Engineer: The target is a metal binding domain-containing protein from Bradyrhizobium.

Target sequence: MHPAAVQALFEEETKHLGPALCARRGWTMHRIDFPIINCSFNGCGRTPLRLTLTCDNWNELPPSIRLETPSGEPLRVLPPNPTGVFHAGPHHVTNLPFVCMRGSREYHTHPSHVTDYWDGCRGSSSYTIGGIMTQIWNAWLKGAG

Starting binder sequence: DYDFSEYPEDPEEFKEFLKNPKKRADLEKLFRIFKGRGLFDEKEAKNKALKIWYDIFLEEKKQ

Folding the sequences together gives this model.
Amino acid sequence: MHPAAVQALFEEETKHLGPALCARRGWTMHRIDFPIINCSFNGCGRTPLRLTLTCDNWNELPPSIRLETPSGEPLRVLPPNPTGVFHAGPHHVTNLPFVCMRGSREYHTHPSHVTDYWDGCRGSSSYTIGGIMTQIWNAWLKGAG
Amino acid sequence: DYDFSEYPEDPEEFKEFLKNPKKRADLEKLFRIFKGRGLFDEKEAKNKALKIWYDIFLEEKKQ
């Protein structure tokens, strides 16, 4: 899709990720600046989980998602992982732990999942940028801290 | 159909610009995405997609 259309779609889909939503969910939005979203999940005495989403060809590709320490360094120790969403990997492209979930570029490019096409997900409200972030957040919430 | 009445600069040139199959396919993708969000009816979704492409048309015309 045309790069300007990709950016316009990103901006439309991130409009609702404002201060009210972030306060309600315990999110710290460090950056929304196309193609980057950098956000931390906080709360309940748990170690914060920080993410960078790179939405460089949205919605043709899902975002590439990097797990980070609270200071923004690559995460090497996984959060509690009862859902299986946080995978030790390492991912063959990034050489890092990754988000192993539909809507993550690292999931859909993993050899075990190359036939689970992003095209089957991307039309639904669950797989907007906010929907993907909410799914990761819910996976984080299910951990013990 | 798309409503071009709000685009006073060269609506016929803009319609011609959107006859390109690749551009038309991208316009339809944007429409389906906006409609699938559930916040926009069909007319609103079409108009949002068209507005994005009008801005692209104007930018390319400057070049």

Analyst: Every structure and outcome here is a computed prediction, with no experimental confirmation.

Engineer: Is F40K, in a binder loop, favourable or unfavourable for binding?

Analyst: Neither; it is predicted to be about neutral, so the starting design remains the running best. Binder Phe40 only grazes target Glu12, and lysine finds no lasting partner. Binder Phe34 also loses its contact with that glutamate, at no apparent cost.

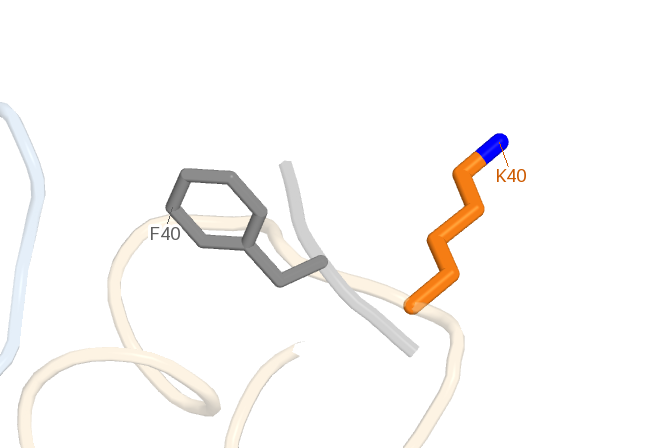
F40K, with the old binder overlaid on the new pose and no target residue near enough to draw; close-ups show old side chains gray, new ones orange and target residues blue. Only one of the repeated predictions is pictured each time, with dashes for its possible hydrogen bonds; the text goes by what most predictions agree on, which may be fewer bonds.

Engineer: Does K29H+I33R+I56V disrupt association with the target?

Analyst: Yes, severely in the prediction, and the mutant is dropped. In binder helix 2, Lys29 forms a salt bridge with target Glu60, and Ile33 rests against target Leu9 and Asn59. In helix 3, Ile56 covers target His2, Ala4 and Ala5. The mutant cannot be placed reliably. A lost charge pair or an arginine beside leucine could be responsible, but no swap is isolated.

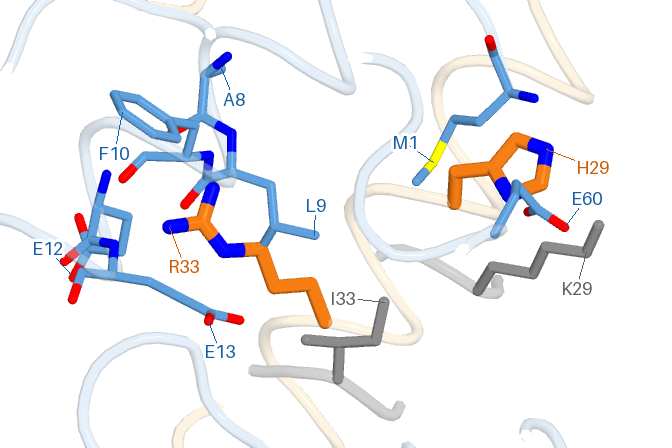
I33R and K29H overlaid on the earlier pose, with target residues including Leu9, Glu13 and Glu60.

Engineer: What does F34H do to the interaction?

Analyst: It is predicted to loosen it greatly, so Phe34 stays. From binder helix 2, this ring lies against target Leu9 and Glu12, and with histidine the docking becomes uncertain. A smaller, more polar ring is probably a poor partner for the leucine.

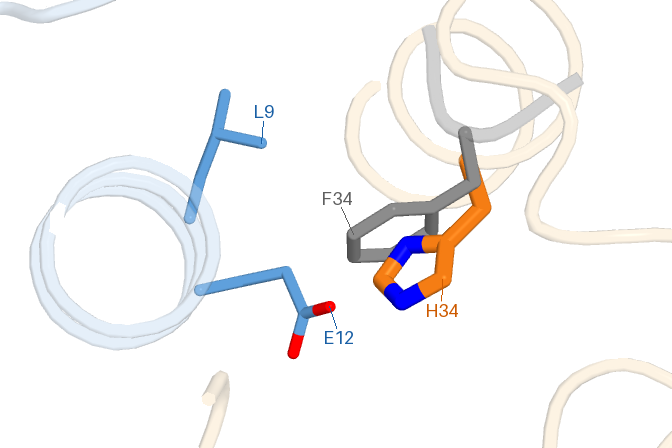
F34H overlaid on the earlier pose, beside target Leu9 and Glu12.

Engineer: Does L30W strengthen or weaken the complex?

Analyst: It weakens the modelled complex and is discarded. Leu30, on binder helix 2, nestles against target Met1 and Leu9. Tryptophan is also hydrophobic but yields no dependable arrangement, which suggests it is too bulky for this spot.

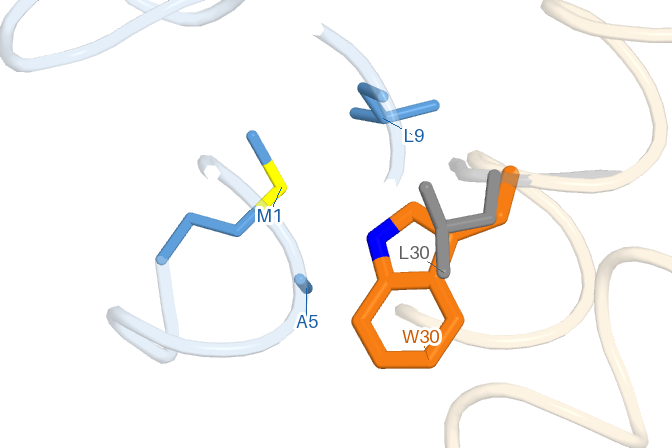
L30W with target Met1, Ala5 and Leu9.

Engineer: Would the R37I mutant be preferred over the running best?

Analyst: Yes, it is predicted to bind better and becomes the running best. Arg37, on binder helix 2, makes a salt bridge with target Glu13 and leans on target Thr128. Isoleucine gives up the bridge and keeps the threonine contact. A compact nonpolar side chain may suit this site because the charge pair does not repay the cost of stripping water from arginine.

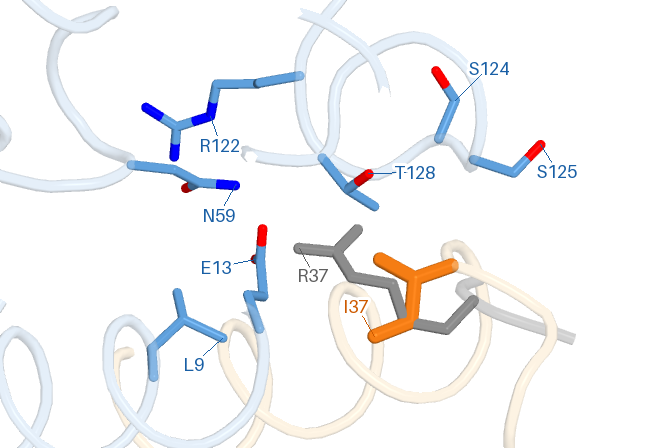
R37I with target residues including Glu13, Ser124 and Thr128.

Engineer: Is K23L favourable or unfavourable for binding?

Analyst: Unfavourable, by prediction, so the running best keeps Lys23. Neither side chain at this position in binder helix 2 holds a steady contact with the target, so the contacts do not explain the loss.

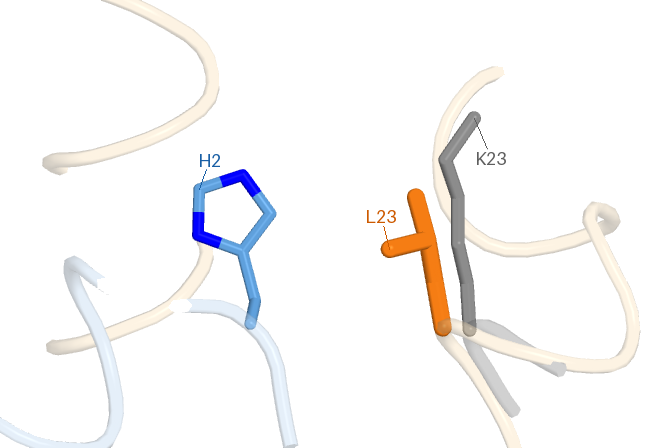
K23L with target His2.

Engineer: Does L30K+I33L+I37L disrupt association?

Analyst: Yes, computed association is badly disrupted, and none of these swaps is kept. Along binder helix 2, Leu30 meets target Met1, Ile33 meets target Leu9, and Ile37 meets target Thr128. The mutant has no trustworthy placement. Putting lysine into a hydrophobic patch is a plausible cause, though the changed branching at the other positions could matter too.

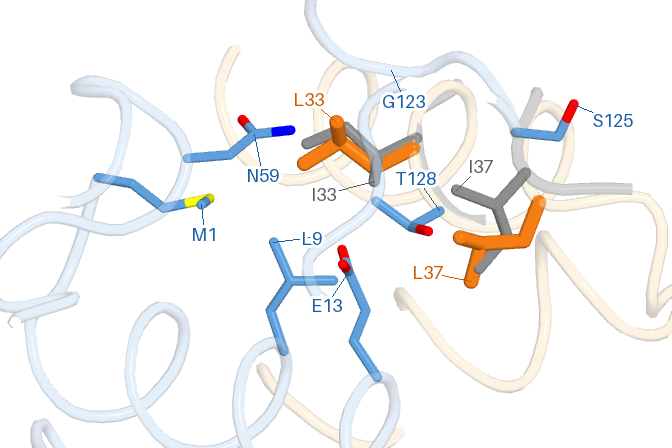
I33L and I37L overlaid on the earlier pose, with target residues including Leu9, Asn59 and Thr128.

Engineer: Say what F34Y does to the interaction.

Analyst: It loosens the predicted interaction sharply and is rejected. Tyrosine adds only a hydroxyl to the binder ring touching target Leu9 and Glu12, yet the binding geometry becomes uncertain. Together with the histidine result, this suggests that the site tolerates polar atoms on the ring poorly.

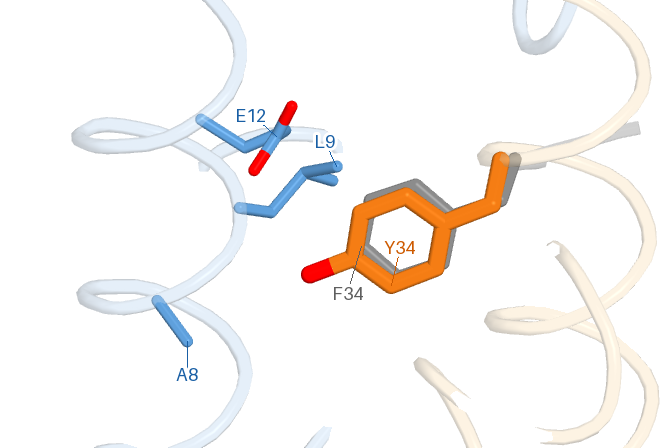
F34Y with target Ala8, Leu9 and Glu12.

Engineer: Does D26L strengthen or weaken the complex?

Analyst: It is expected to weaken it greatly, so Asp26 stays. This residue of binder helix 2 sits against target Met1 and hydrogen-bonds to the backbone of target His2. A leucine side chain cannot make that bond, and the mutant finds no convincing position. The aspartate probably anchors the start of the target chain.

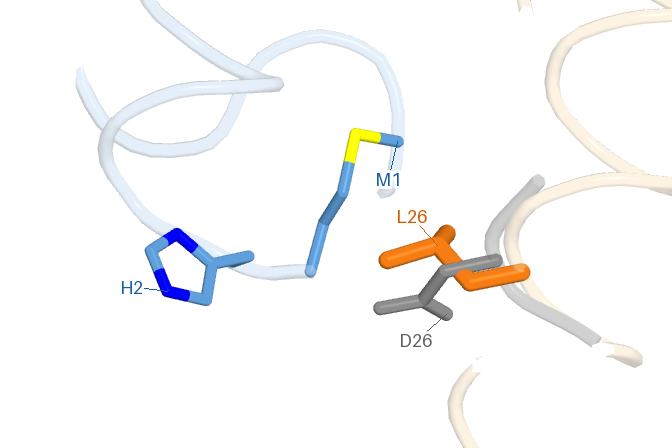
D26L with target Met1 and His2.

Engineer: Would G36Y be preferred over the running best?

Analyst: No, the running best is predicted to bind better and stands. Gly36, on binder helix 2, brushes the target loop at Gly123, Ser124 and Ser125. Tyrosine presses against target Gly123, while elsewhere binder Glu60 loses its hydrogen bond to target His2. The added bulk may nudge the binder out of position.

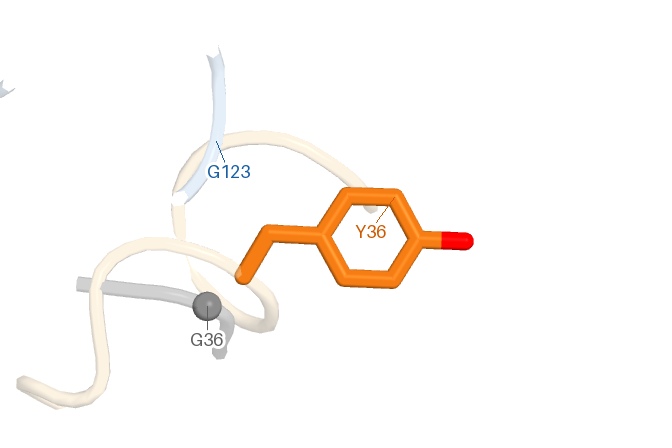
G36Y with target Gly123.

Engineer: Is L39Y favourable or unfavourable?

Analyst: Favourable for predicted binding, and it joins R37I in the running best. Leu39, in a binder loop, has no lasting contact with the target, whereas tyrosine reaches Glu13 and His16 on a target helix. The longer, flat side chain appears to widen the interface, and its hydroxyl may suit those polar surroundings.

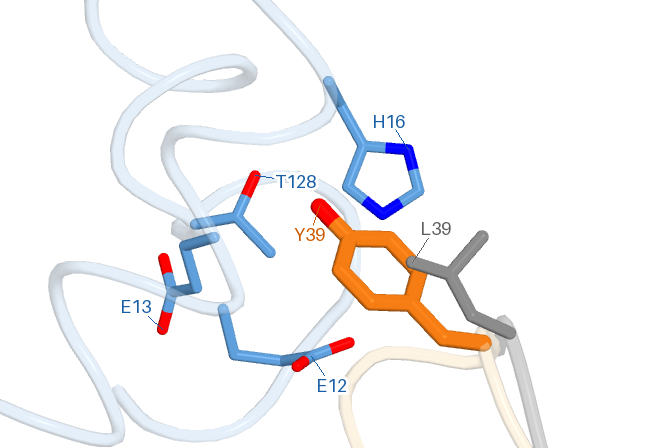
L39Y with target Glu12, Glu13, His16 and Thr128.

Engineer: Does A45S disrupt association?

Analyst: Yes, modelled association suffers heavily, so Ala45 is retained. Neither alanine nor serine at this position in binder helix 3 steadily touches the target, but the mutant docks differently. Direct contacts offer no explanation. Serine, being more polar and less suited to helices, might disturb the binder's own fold.

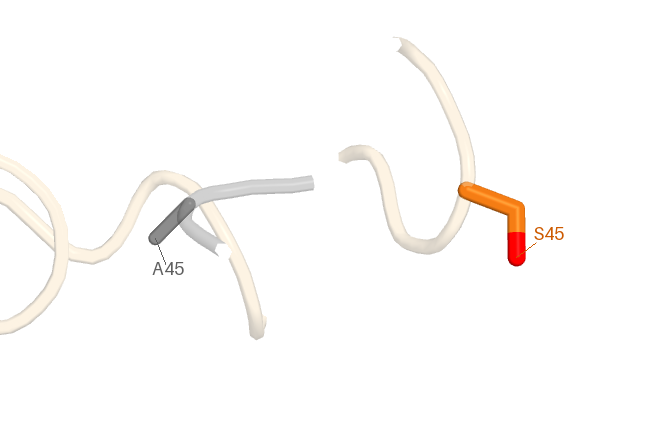
A45S, with the old binder overlaid on the new pose and no target residue near enough to draw.

Engineer: What does K48H do to the interaction?

Analyst: Nothing notable; the predicted interaction holds, and the running best is unchanged. Lys48, on binder helix 3, lies along target Glu12 and forms a salt bridge with it, but is also near the like charge of target Lys15. Histidine still touches the glutamate and hydrogen-bonds to it, while binder Ile33 gains contact with target Asn59. Losing both attraction and repulsion may roughly balance out.

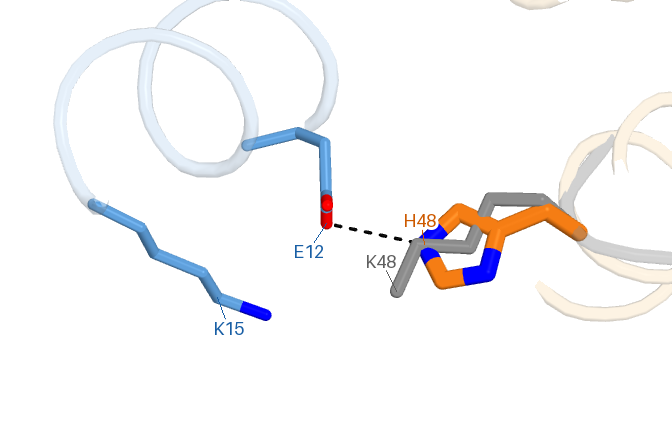
K48H with target Glu12 and Lys15.

Engineer: Does P11K strengthen or weaken the complex?

Analyst: It strengthens the computed complex and is carried forward. Neither proline nor lysine at this position in binder helix 1 engages the target, so contacts do not account for the gain. Replacing proline may steady the helix by restoring a backbone hydrogen bond donor.

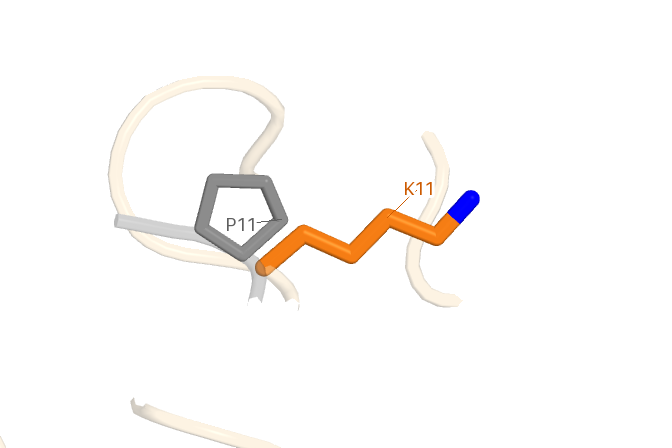
P11K, with no target residue near enough to draw.

Engineer: Would F40Y be preferred over the running best?

Analyst: No, it is expected to bind less well, and Phe40 stays. In the running best, this binder loop residue now rests on target Glu12. Tyrosine keeps that contact and adds a hydrogen bond to the glutamate, but binder Tyr39 loses touch with target Glu13. The new bond may come at the expense of the neighbouring ring's fit.

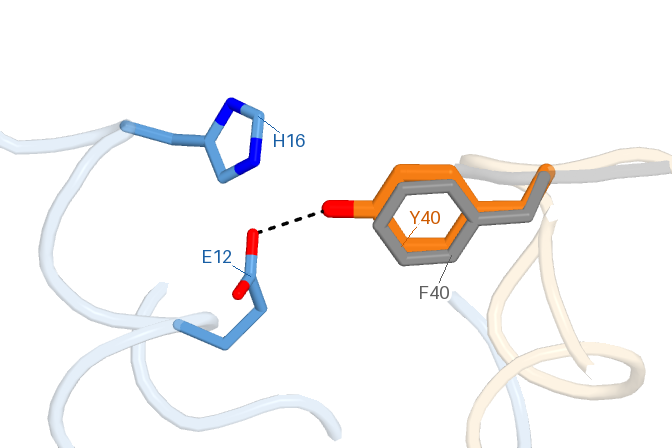
F40Y with target Glu12 and His16.

Engineer: With binder Lys11 now in place, is K48H favourable or unfavourable?

Analyst: Neither; it again looks neutral in the prediction and is not adopted. As before, a hydrogen bond replaces the salt bridge to target Glu12, and the side chain stays against that residue. Either kind of polar partner seems acceptable to the glutamate.

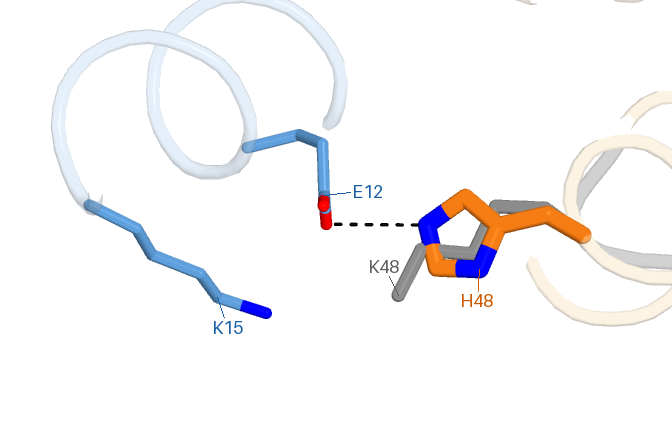
K48H in the binder carrying Lys11, with target Glu12 and Lys15.

Engineer: Does E9F+I37R+W53F disrupt association?

Analyst: Yes, predicted association is much poorer, and the mutant is set aside. Binder loop position 9 has no stable target contact with either residue. Binder Ile37 fits against target Gly123, Ser124 and Thr128. Arginine keeps the threonine, regains the salt bridge to target Glu13 and hydrogen-bonds to the backbone of target Arg122. In binder helix 3, Trp53 touches target His2, whereas Phe53 touches target Ala5. Binder Tyr39 also loses target His16. The earlier R37I result makes arginine a suspect despite its extra polar bonds, but the swaps cannot be separated here.

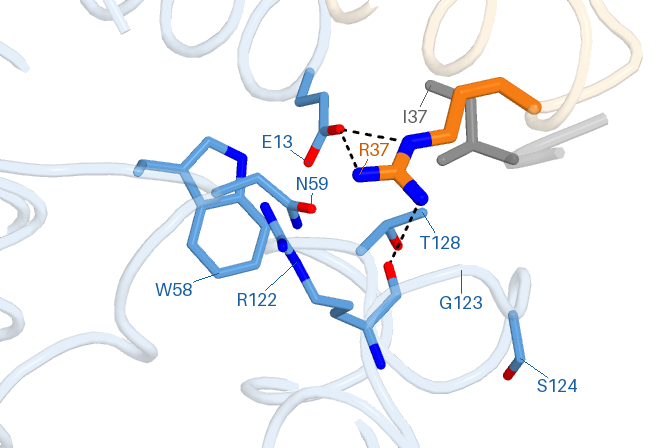
I37R with target residues including Glu13, Arg122, Gly123, Ser124 and Thr128.

Engineer: Does K23L+K48H+W53F strengthen or weaken the complex?

Analyst: It strengthens the modelled complex, and all three swaps enter the running best. Binder Leu23 just reaches target His2, where lysine had no steady contact. Binder His48 again trades the salt bridge with target Glu12 for a hydrogen bond, and the ring at binder position 53 moves from target His2 to Ala5. Binder Tyr39 also gains contact with target Glu12. No single swap earns the credit: in earlier backgrounds K23L was unfavourable and K48H neutral, and W53F never appears alone. Their effects may depend on one another or on the other swaps already present.

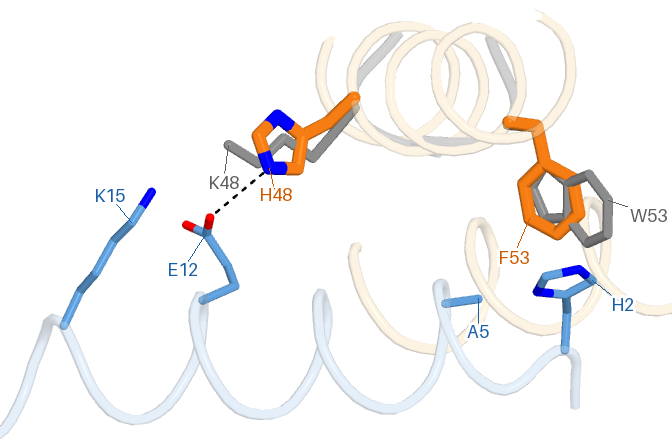
K48H and W53F with target His2, Ala5, Glu12 and Lys15.

Engineer: Which design is best overall?

Analyst: That mutant, which carries P11K+K23L+R37I+L39Y+K48H+W53F relative to the start. It is predicted to bind far better than the starting design, and its interface is modelled with confidence.

Final binder sequence: DYDFSEYPEDKEEFKEFLKNPKLRADLEKLFRIFKGIGYFDEKEAKNHALKIFYDIFLEEKKQ

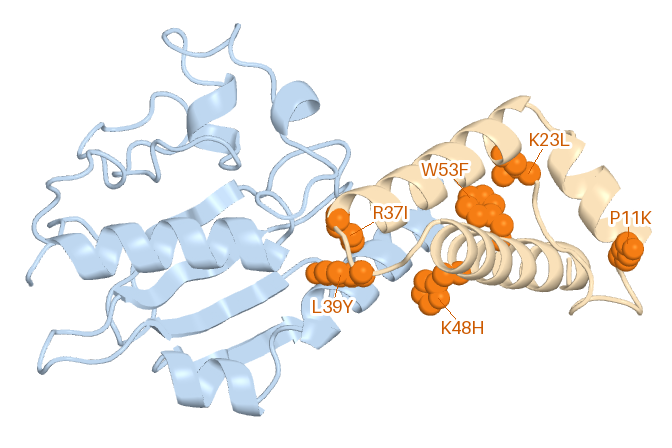
The whole final complex, with the target pale blue, the binder pale orange and side chains that differ from the start as orange spheres.

Engineer: What does this target want from a binder?

Analyst: The predictions favour a nonpolar face on binder helix 2, with Leu30, Ile33 and Phe34 covering the patch around target Met1 and Leu9. Beside it, binder Asp26 supplies a hydrogen bond to the backbone of target His2. Binder Lys29 pairs with target Glu60, though its contribution is never isolated. Facing the target loop from Gly123 to Thr128, they favour a tiny residue at binder position 36 and isoleucine over arginine at 37.

Around target Glu12, Glu13 and His16, they favour the binder's aromatic Tyr39 and Phe40, plus a polar partner for target Glu12 at binder position 48, where lysine and histidine perform similarly. The hydrophobic Ile52, Phe53 and Ile56 of binder helix 3 cover target His2, Ala4, Ala5 and Ala8. Away from the contacts, lysine is preferred to proline at binder position 11, and alanine to serine at 45.

In the binder, the predictions argue against polar rings at 34, extra bulk at 30 or 36, leucine at 26 and probably charge within the hydrophobic face. They also caution against chasing polar bonds for their own sake: binder Arg37 and Tyr40 each offer one, yet both fare worse than their nonpolar alternatives.